# Designing a minibinder for a DUF1499 domain-containing protein

The target is a DUF1499 domain-containing protein from Bacillaceae.

Target sequence: MGIIQKAKLYLGNHTETKENHFDEKLRTRYYKAMKDKVIAEIEGVINQRQGYEIARVEEDRGEVIVKVKKGKKKLIVFTVIMVRPNKTAVDISVDTDTVLFTDFGHSRHVIYGIYEDLDKRLTFIGSGLGDELIKY

Starting binder sequence: SNKAPKSTQKFVQKVYAKLEEADAIDYKDPNAVKKLRKIWNEVAQLIKVQYAKLKKAPGVSQEILRDVLGFRDFLKDEFEKMIEEAKEANQ

Modelled complex:
């Protein structure tokens, strides 16, 4: 992947995590907890942030939808999947609403901050573990 | 009036043009490292100029200014990787 394509991804107003993301901080994070505990801690992180509003919680589907209307408007979607008892994956996507042509990586840094806060509330197991879990 | 959206669009277009130049460099070229450093210096200057414009613009938050510097740091790291690859190709 050339530098122009990496820059276009960086300057995009949409960022999402995945297992094999080239940015290690944007790889799917895994926590030693049950799914309902992880969702509760996500709600705790969001409730501490001014202007962040939990729009929807679908515990059965492992989905938490958050809207931010203070500052840069954004939509945040959490996907929470318990892959084994006490081993739960968290993916995050962020869309920003910007008129500046780009958010200059704002959506990326939102994810960094949320994962940092989750790491303080939950026991972090690792990131990008999907292939390891499938092997055995 | 706030000219930040239009100047940001021009800035990004100029940066993309420089990044296309960087991606086109043949790393076997004996001058590849020198060319990559020159392009990085030009990109860094574009960022410095745009940062100054945004700092003076009404309604531009410190968060936006920090994000511009984050983009600079991201590109700096990518250019350092490219330069190391070009050095290896010319050993």
């Amino acid at each position: 992947m050339g530098i122009i394509q990496k820059a276009k991804l960086y300057l995009g107003n949409h960022t999402e995590t995945k297992e094999n993301h080239f940015d290690e901080k944007l790889r799917t994070r895994y926590y030693k907890a049950m799914k309902d505990k992880v969702i509760a801690e996500i709600e705790g992180v969001i409730n501490q942030r001014q202007g962040y509003e939990i729009a929807r919680v679908e515990e059965d589907r492992g989905e938490v939808i958050v809207k931010v209307k203070k500052g840069k408007k954004k939509l945040i979607v959490f996907t929470v999947i318990m892959v084994r008892p006490n081993k739960t994956a968290v993916d995050i996507s962020v869309d920003t609403d910007t008129v500046l042509f780009t958010d200059f990586g704002h959506s990326r840094h939102v994810i960094y901050g949320i994962y940092e806060d989750l790491d303080k509330r939950l026991t972090f197991i690792g990131s990008g573990l999907g292939d390891e879990l499938i092997k055995y | 009036s706030n000219k930040a959206p239009k100047s940001t669009q021009k800035f990004v277009q100029k940066v993309y043009a420089k990044l296309e130049e960087a991606d086109a460099i043949d790393y076997k070229d004996p001058n590849a490292v020198k060319k990559l450093r020159k392009i990085w210096n030009e990109v860094a200057q574009l960022i410095k100029v745009q940062y100054a414009k945004l700092k003076k613009a009404p309604g531009v938050s410190q968060e936006i200014l920090r994000d511009v510097l984050g983009f600079r740091d991201f590109l700096k790291d990518e250019f350092e990787k490219m330069i190391e690859e070009a050095k290896e190709a010319n050993q």

All structures and changes in binding described here come from computation, not measurement.

## The binder's first and third helices

Problem: Would P5L, in the binder's first helix, make it bind any differently from the starting parent sequence?

Solution: No, predicted binding is essentially the same. Pro5 rests against the target's Leu100, and leucine keeps that contact while also reaching Phe101. The extra hydrophobic contact with this loop brings no evident gain, so the parent sequence stays.

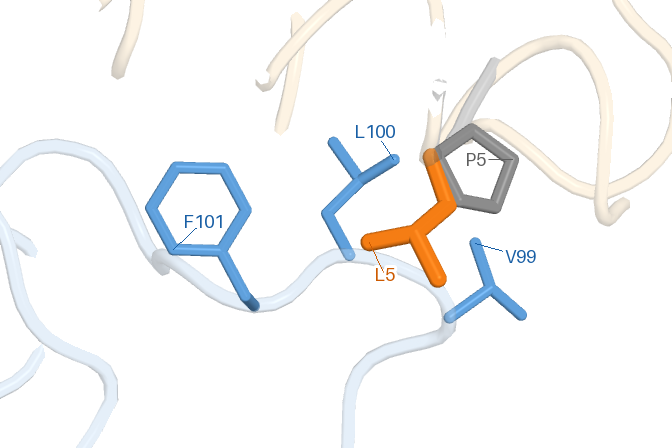
P5L beside the target's Val99, Leu100 and Phe101, with the old binder overlaid on the new pose, the old side chain gray, the new one orange and target residues blue. The close-ups each come from a single predicted structure, whose polar contacts are dashed; only those that persist from model to model count as bonds in the text.

Problem: Should we prioritize a design with V12T in the first helix and E63R in the third?

Solution: No, predicted binding falls. Val12 sits against the target's Leu11 and Phe101, whereas the more polar threonine finds no lasting partner. Position 63 trades the target's His106 for a salt bridge with Asp103. The binder shifts, its Thr8 and Phe11 leaving the target's Phe104 and its Asp67 leaving His106. The new charge pair apparently cannot offset these losses.

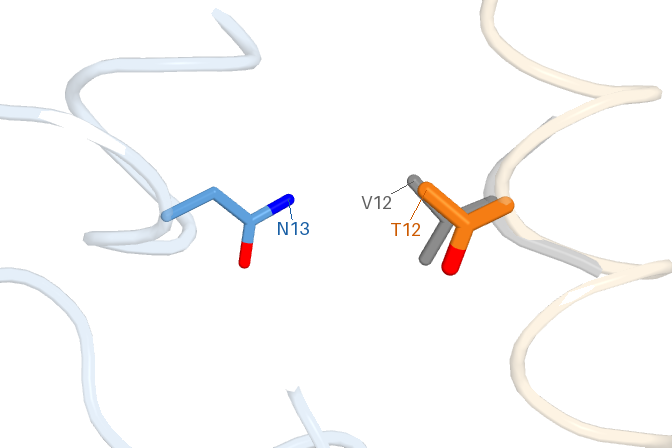
V12T near the target's Asn13, with the old binder overlaid on the new pose.

Problem: How do V12Y and E63I together look for binding?

Solution: Poor; modelled binding deteriorates. Tyr12 keeps the target's Leu11 but exchanges Phe101 for Thr102 and Phe104, while Ile63 gives up His106. The binder's Pro5, Phe11 and Asp67 also lose contacts. The large ring may fit less well than valine, though either mutation could be responsible.

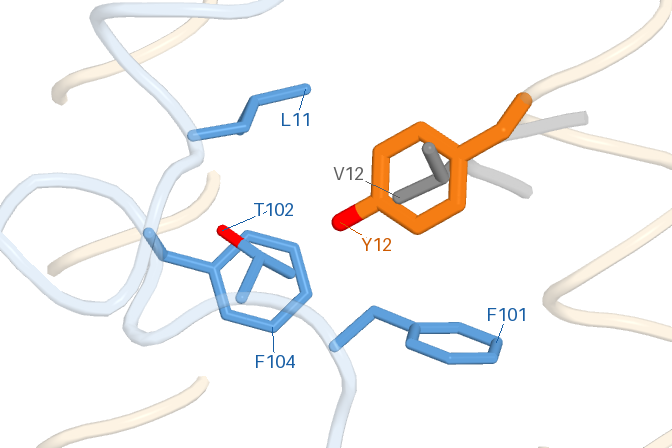
V12Y with the target's Leu11, Phe101, Thr102 and Phe104.

## Around the target's N-terminal helix

Problem: What do Y16P and D23N, both in the binder's first helix, do to binding?

Solution: They are predicted to impair it. In the parent sequence, Tyr16 lies along the target's Ile4, Lys8 and Leu11. Asp23 touches Gly2 and Ile3 and hydrogen-bonds to the backbone of Ile3 and Ile4, a natural role for a carboxylate at the start of a helix. The new design cannot be placed reliably, but proline may disrupt the binder's helix, and neutral asparagine may cap the target's less well.

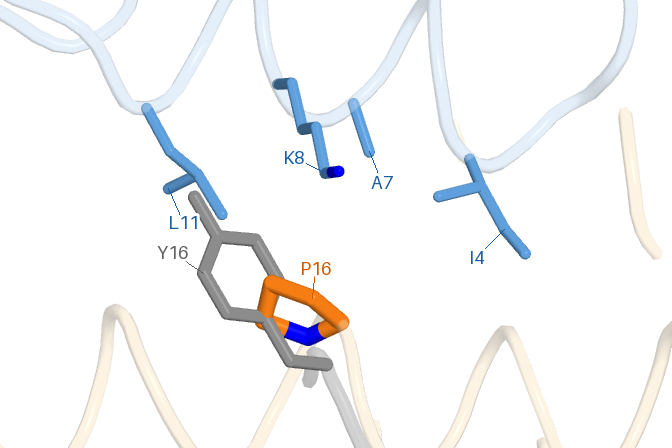
Y16P with the target's Ile4, Ala7, Lys8 and Leu11.

Problem: What happens to affinity when P5E and F74Q are introduced?

Solution: Predicted affinity falls. Glu5 only grazes the target's Val99, Leu100 and Phe101. In the binder's third helix, Phe74 lies against the target's Lys6 and Tyr10, but glutamine keeps only Tyr10. The binder's Thr8 also leaves Phe104, and its Gly70 loses a backbone hydrogen bond to Tyr10. Both mutations put polar groups against largely nonpolar surfaces, a plausible cost.

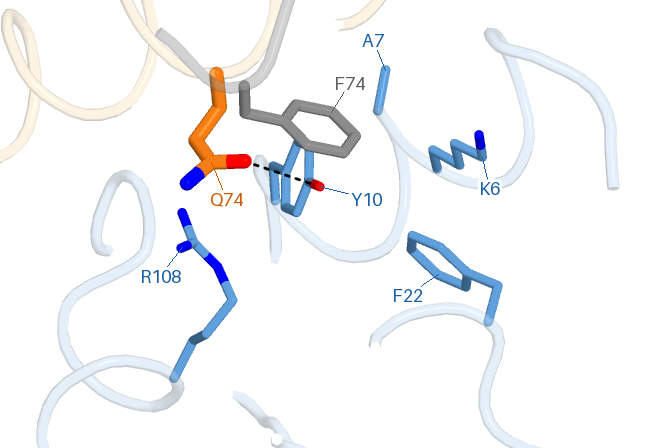
F74Q with the target's Lys6, Ala7, Tyr10, Phe22 and Arg108.

Problem: What is the expected outcome of F71Y, in the third helix, relative to the parent sequence?

Solution: Binding is likely impaired. Phe71 nestles against the target's Tyr10 and Leu11, and its backbone hydrogen-bonds to Tyr10. Tyrosine touches Leu11 and Phe104 instead, and the backbone bonds from both binder positions 70 and 71 to Tyr10 disappear. Even an added hydroxyl seems enough to unsettle this fit.

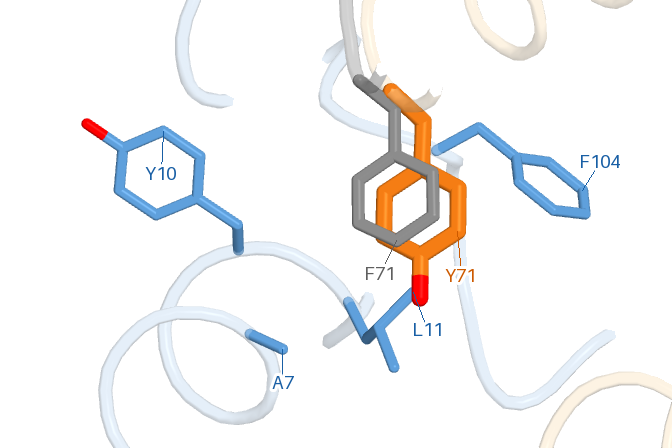
F71Y with the target's Ala7, Tyr10, Leu11 and Phe104.

Problem: Would F74L alone change how the binder holds the target?

Solution: Yes, it is predicted to bind more weakly. The modelled arrangement is too uncertain to say what leucine touches. Since leucine is also hydrophobic, the result suggests that Phe74's broad, flat ring matters for covering the target's Lys6 and Tyr10.

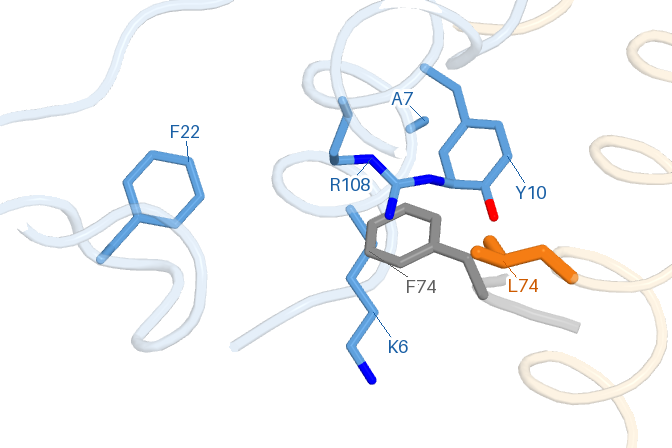
F74L with the target's Lys6, Ala7, Tyr10, Phe22 and Arg108.

Problem: Should F71K be a priority when choosing binders to make?

Solution: No, predicted binding falls sharply. No dependable placement emerges for this design. Lysine removes the ring that meets the target's Tyr10 and Leu11, and its charge is probably costly to bury there.

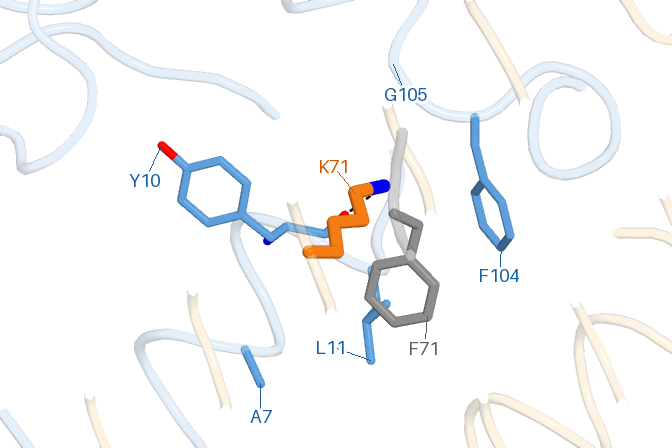
F71K with the target's Ala7, Tyr10, Leu11, Phe104 and Gly105.

Problem: How does D23R combined with E78N look for binding?

Solution: Poor; computed binding deteriorates, and the new contacts are uncertain. Arginine puts a positive charge where Asp23 accepts hydrogen bonds from the target's backbone. In the binder's third helix, Glu78 touches the target's Ile3 and forms a salt bridge with Lys6, which asparagine cannot reproduce. Either loss could explain the decline.

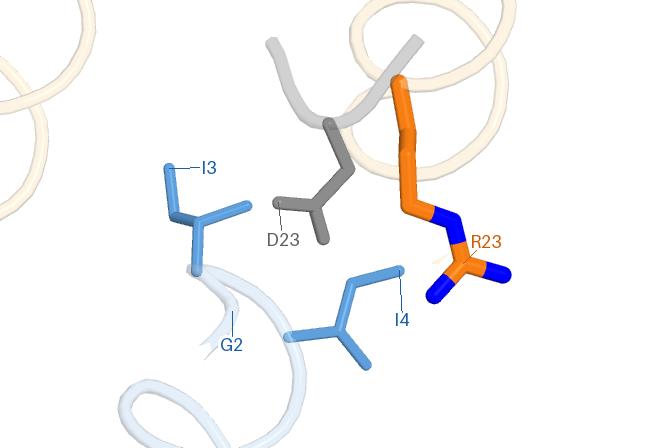
D23R with the target's Gly2, Ile3 and Ile4.

## Between the target's helix and loop

Problem: What do T8V in the first helix and F71W in the third do to binding?

Solution: Together they are predicted to impair it. Position 8 moves from the target's Phe104 to Leu100, and Trp71 meets Leu11 and Phe104 but loses Tyr10. The binder's Phe74 gains Leu11 while its Val12 and Tyr16 lose it, and Pro5 leaves Leu100. The bulkier ring may displace its neighbors, although its effect is not isolated.

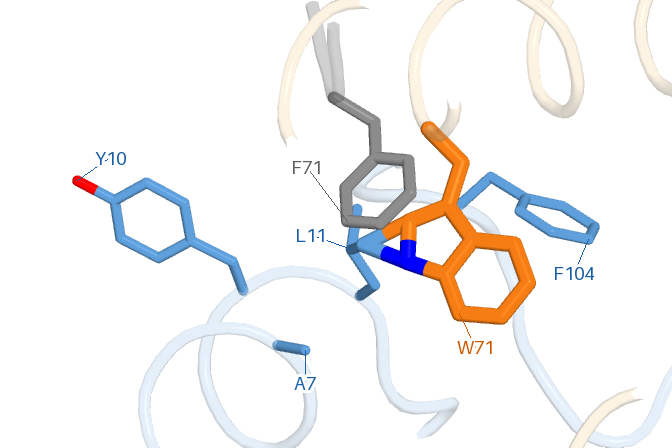
F71W with the target's Ala7, Tyr10, Leu11 and Phe104.

Problem: What happens to affinity with P5I and A22L, toward opposite ends of the first helix?

Solution: Predicted affinity falls. Ile5 adds the target's Val99 to the Leu100 contact, and Leu22 presses against Ile3, which alanine only brushes. However, the binder's Tyr16 loses Ile4, Leu19 loses Ile3 and Asp23 loses Gly2. The added bulk may come at the expense of the existing fit.

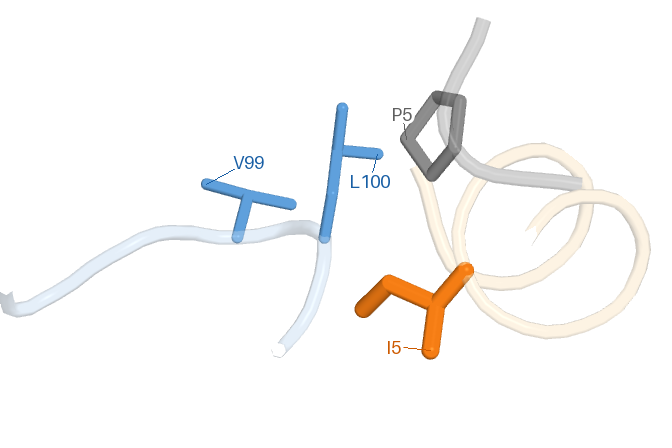
P5I with the target's Val99 and Leu100.

Problem: What outcome should we expect from F71H?

Solution: Binding is likely to be far weaker, and the binder's position becomes uncertain. Histidine offers a smaller, more polar ring to the target's Tyr10 and Leu11. Alongside the other substitutions here, this suggests that the site needs both phenylalanine's shape and its nonpolar character.

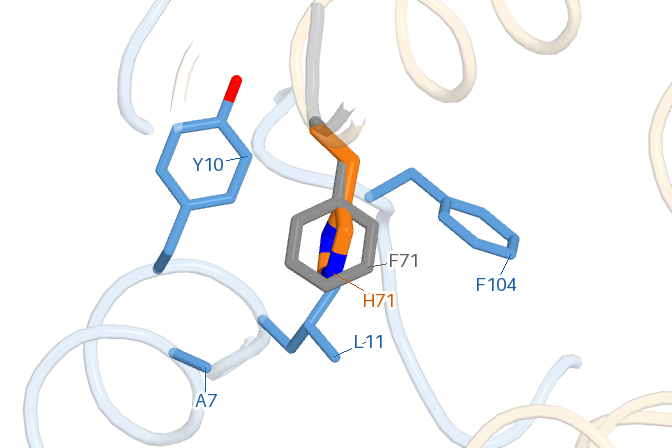
F71H overlaid on the parent sequence's pose, with the target's Ala7, Tyr10, Leu11 and Phe104.

Problem: Would Q9E, in the first helix, make the binder bind any differently?

Solution: Yes, it is predicted to bind much more strongly. Glutamate lies against the target's Phe101 just as glutamine does, and the binder's Ile64 gains contact with Leu100. These small changes do not explain so large a gain. The added negative charge may suit the lysine-rich target, but no salt bridge from Glu9 appears. This design becomes the parent sequence.

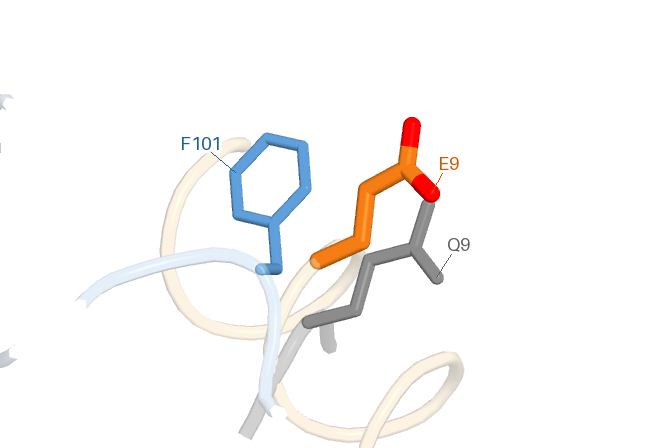
Q9E with the target's Phe101.

## The flanks of the interface

Problem: Should we prioritize adding L19S in the first helix and I64D in the third?

Solution: Yes, predicted binding rises. Ser19 keeps leucine's contacts with the target's Ile3 and Ile4. Asp64 stays against Leu100 and adds a salt bridge with the target's Lys72, while the binder's Phe71 gains Phe104. The charge pair is a plausible cause, but neither mutation is tested alone. Both join Q9E in the parent sequence.

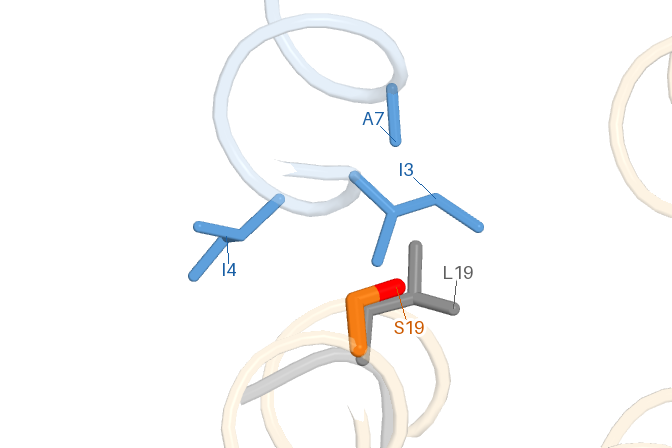
L19S with the target's Ile3, Ile4 and Ala7.

Problem: How does F11Y, in the first helix, look for binding?

Solution: Very poor; modelled binding deteriorates greatly. Phe11 sits against the target's Phe104, which tyrosine only skims. The binder's Phe71 also loses Phe104, and Asp64 loses Leu100. New contacts, from Phe71 to the target's Ala7 and a hydrogen bond from Asp67 to His109, do not compensate. The hydroxyl probably disturbs the hydrophobic cluster around Phe104.

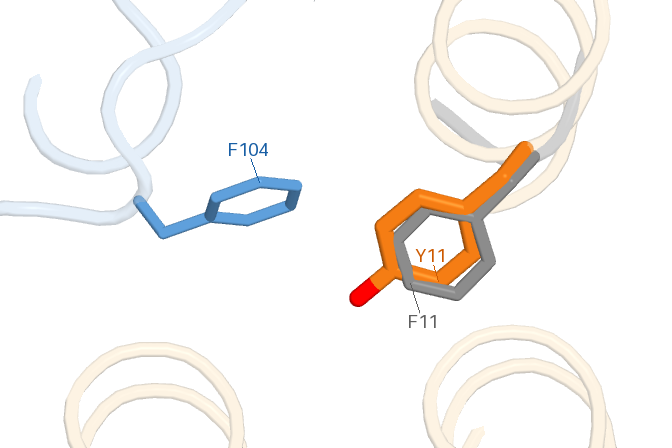
F11Y with the target's Phe104.

Problem: What does S19F do to binding?

Solution: It leaves predicted binding about unchanged. Phenylalanine keeps serine's contacts with the target's Ile3 and Ile4 and adds Ala7, while the binder's Phe79 loses Ile3. The gain and loss may cancel, and the position appears tolerant of size. The parent sequence keeps Ser19.

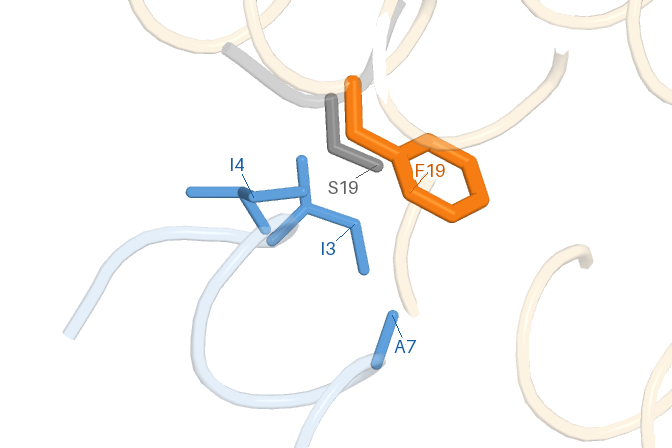
S19F with the target's Ile3, Ile4 and Ala7.

Problem: What happens to affinity when A22P and E63L are introduced?

Solution: Predicted affinity falls. Pro22, like alanine, only brushes the target's Ile3. Glu63 lightly touches Lys72 and His106, and leucine keeps just the slight Lys72 contact. The binder's Asp23 loses its contacts with Gly2 and Ile3, including the hydrogen bond to Ile3's backbone. The adjacent proline may distort this helix end, though E63L could contribute. Neither mutation is kept.

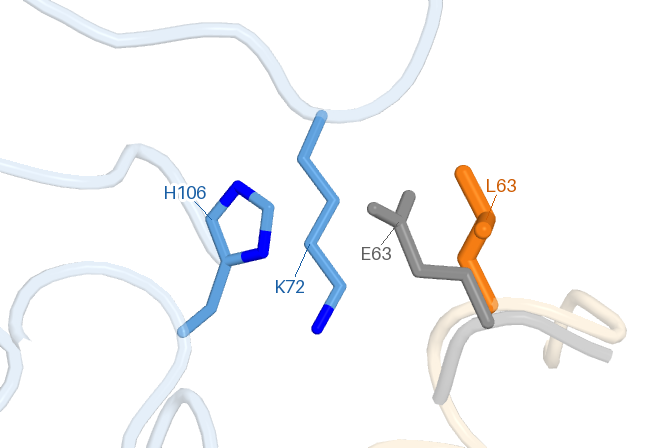
E63L with the target's Lys72 and His106.

## The whole interface

The best design carries Q9E, L19S and I64D. It is predicted to bind far better than the starting binder, with a confidently modelled interface.

Final binder sequence: SNKAPKSTEKFVQKVYAKSEEADAIDYKDPNAVKKLRKIWNEVAQLIKVQYAKLKKAPGVSQEDLRDVLGFRDFLKDEFEKMIEEAKEANQ

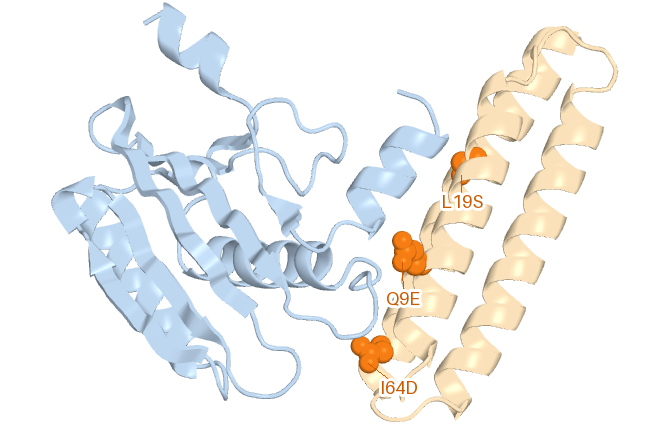
The final complex, with the target pale blue, the binder pale orange and side chains that differ from the start shown as orange spheres.

The predictions favor a close hydrophobic fit to the target's N-terminal helix and its Leu100–Phe104 loop. That means phenylalanine at binder position 11 against Phe104, at 71 against Tyr10, Leu11 and Phe104, and at 74 against Lys6 and Tyr10. The binder's compact Val12 and aromatic Tyr16 share the target's Leu11, while its Leu75, Phe79 and Met82 surround Ile3.

Around this core, the predictions favor acidic binder residues: Glu9 beside the target's Phe101, Asp23 capping the target's helix, Asp64 and Asp67 pairing with Lys72, and Glu78 pairing with Lys6. Glu9 has the clearest individual support, though its mechanism is unexplained.

Binder positions 5 and 19 allow some variation, but extra hydrophobic contact there earns no predicted gain. The predictions argue against hydroxyls on the rings at 11 and 71, charged or polar replacements at 71, and leucine at 74. Less certainly, since these come from paired mutations, they disfavor proline at 16 or 22 and replacing Val12, Asp23, Glu63 or Glu78.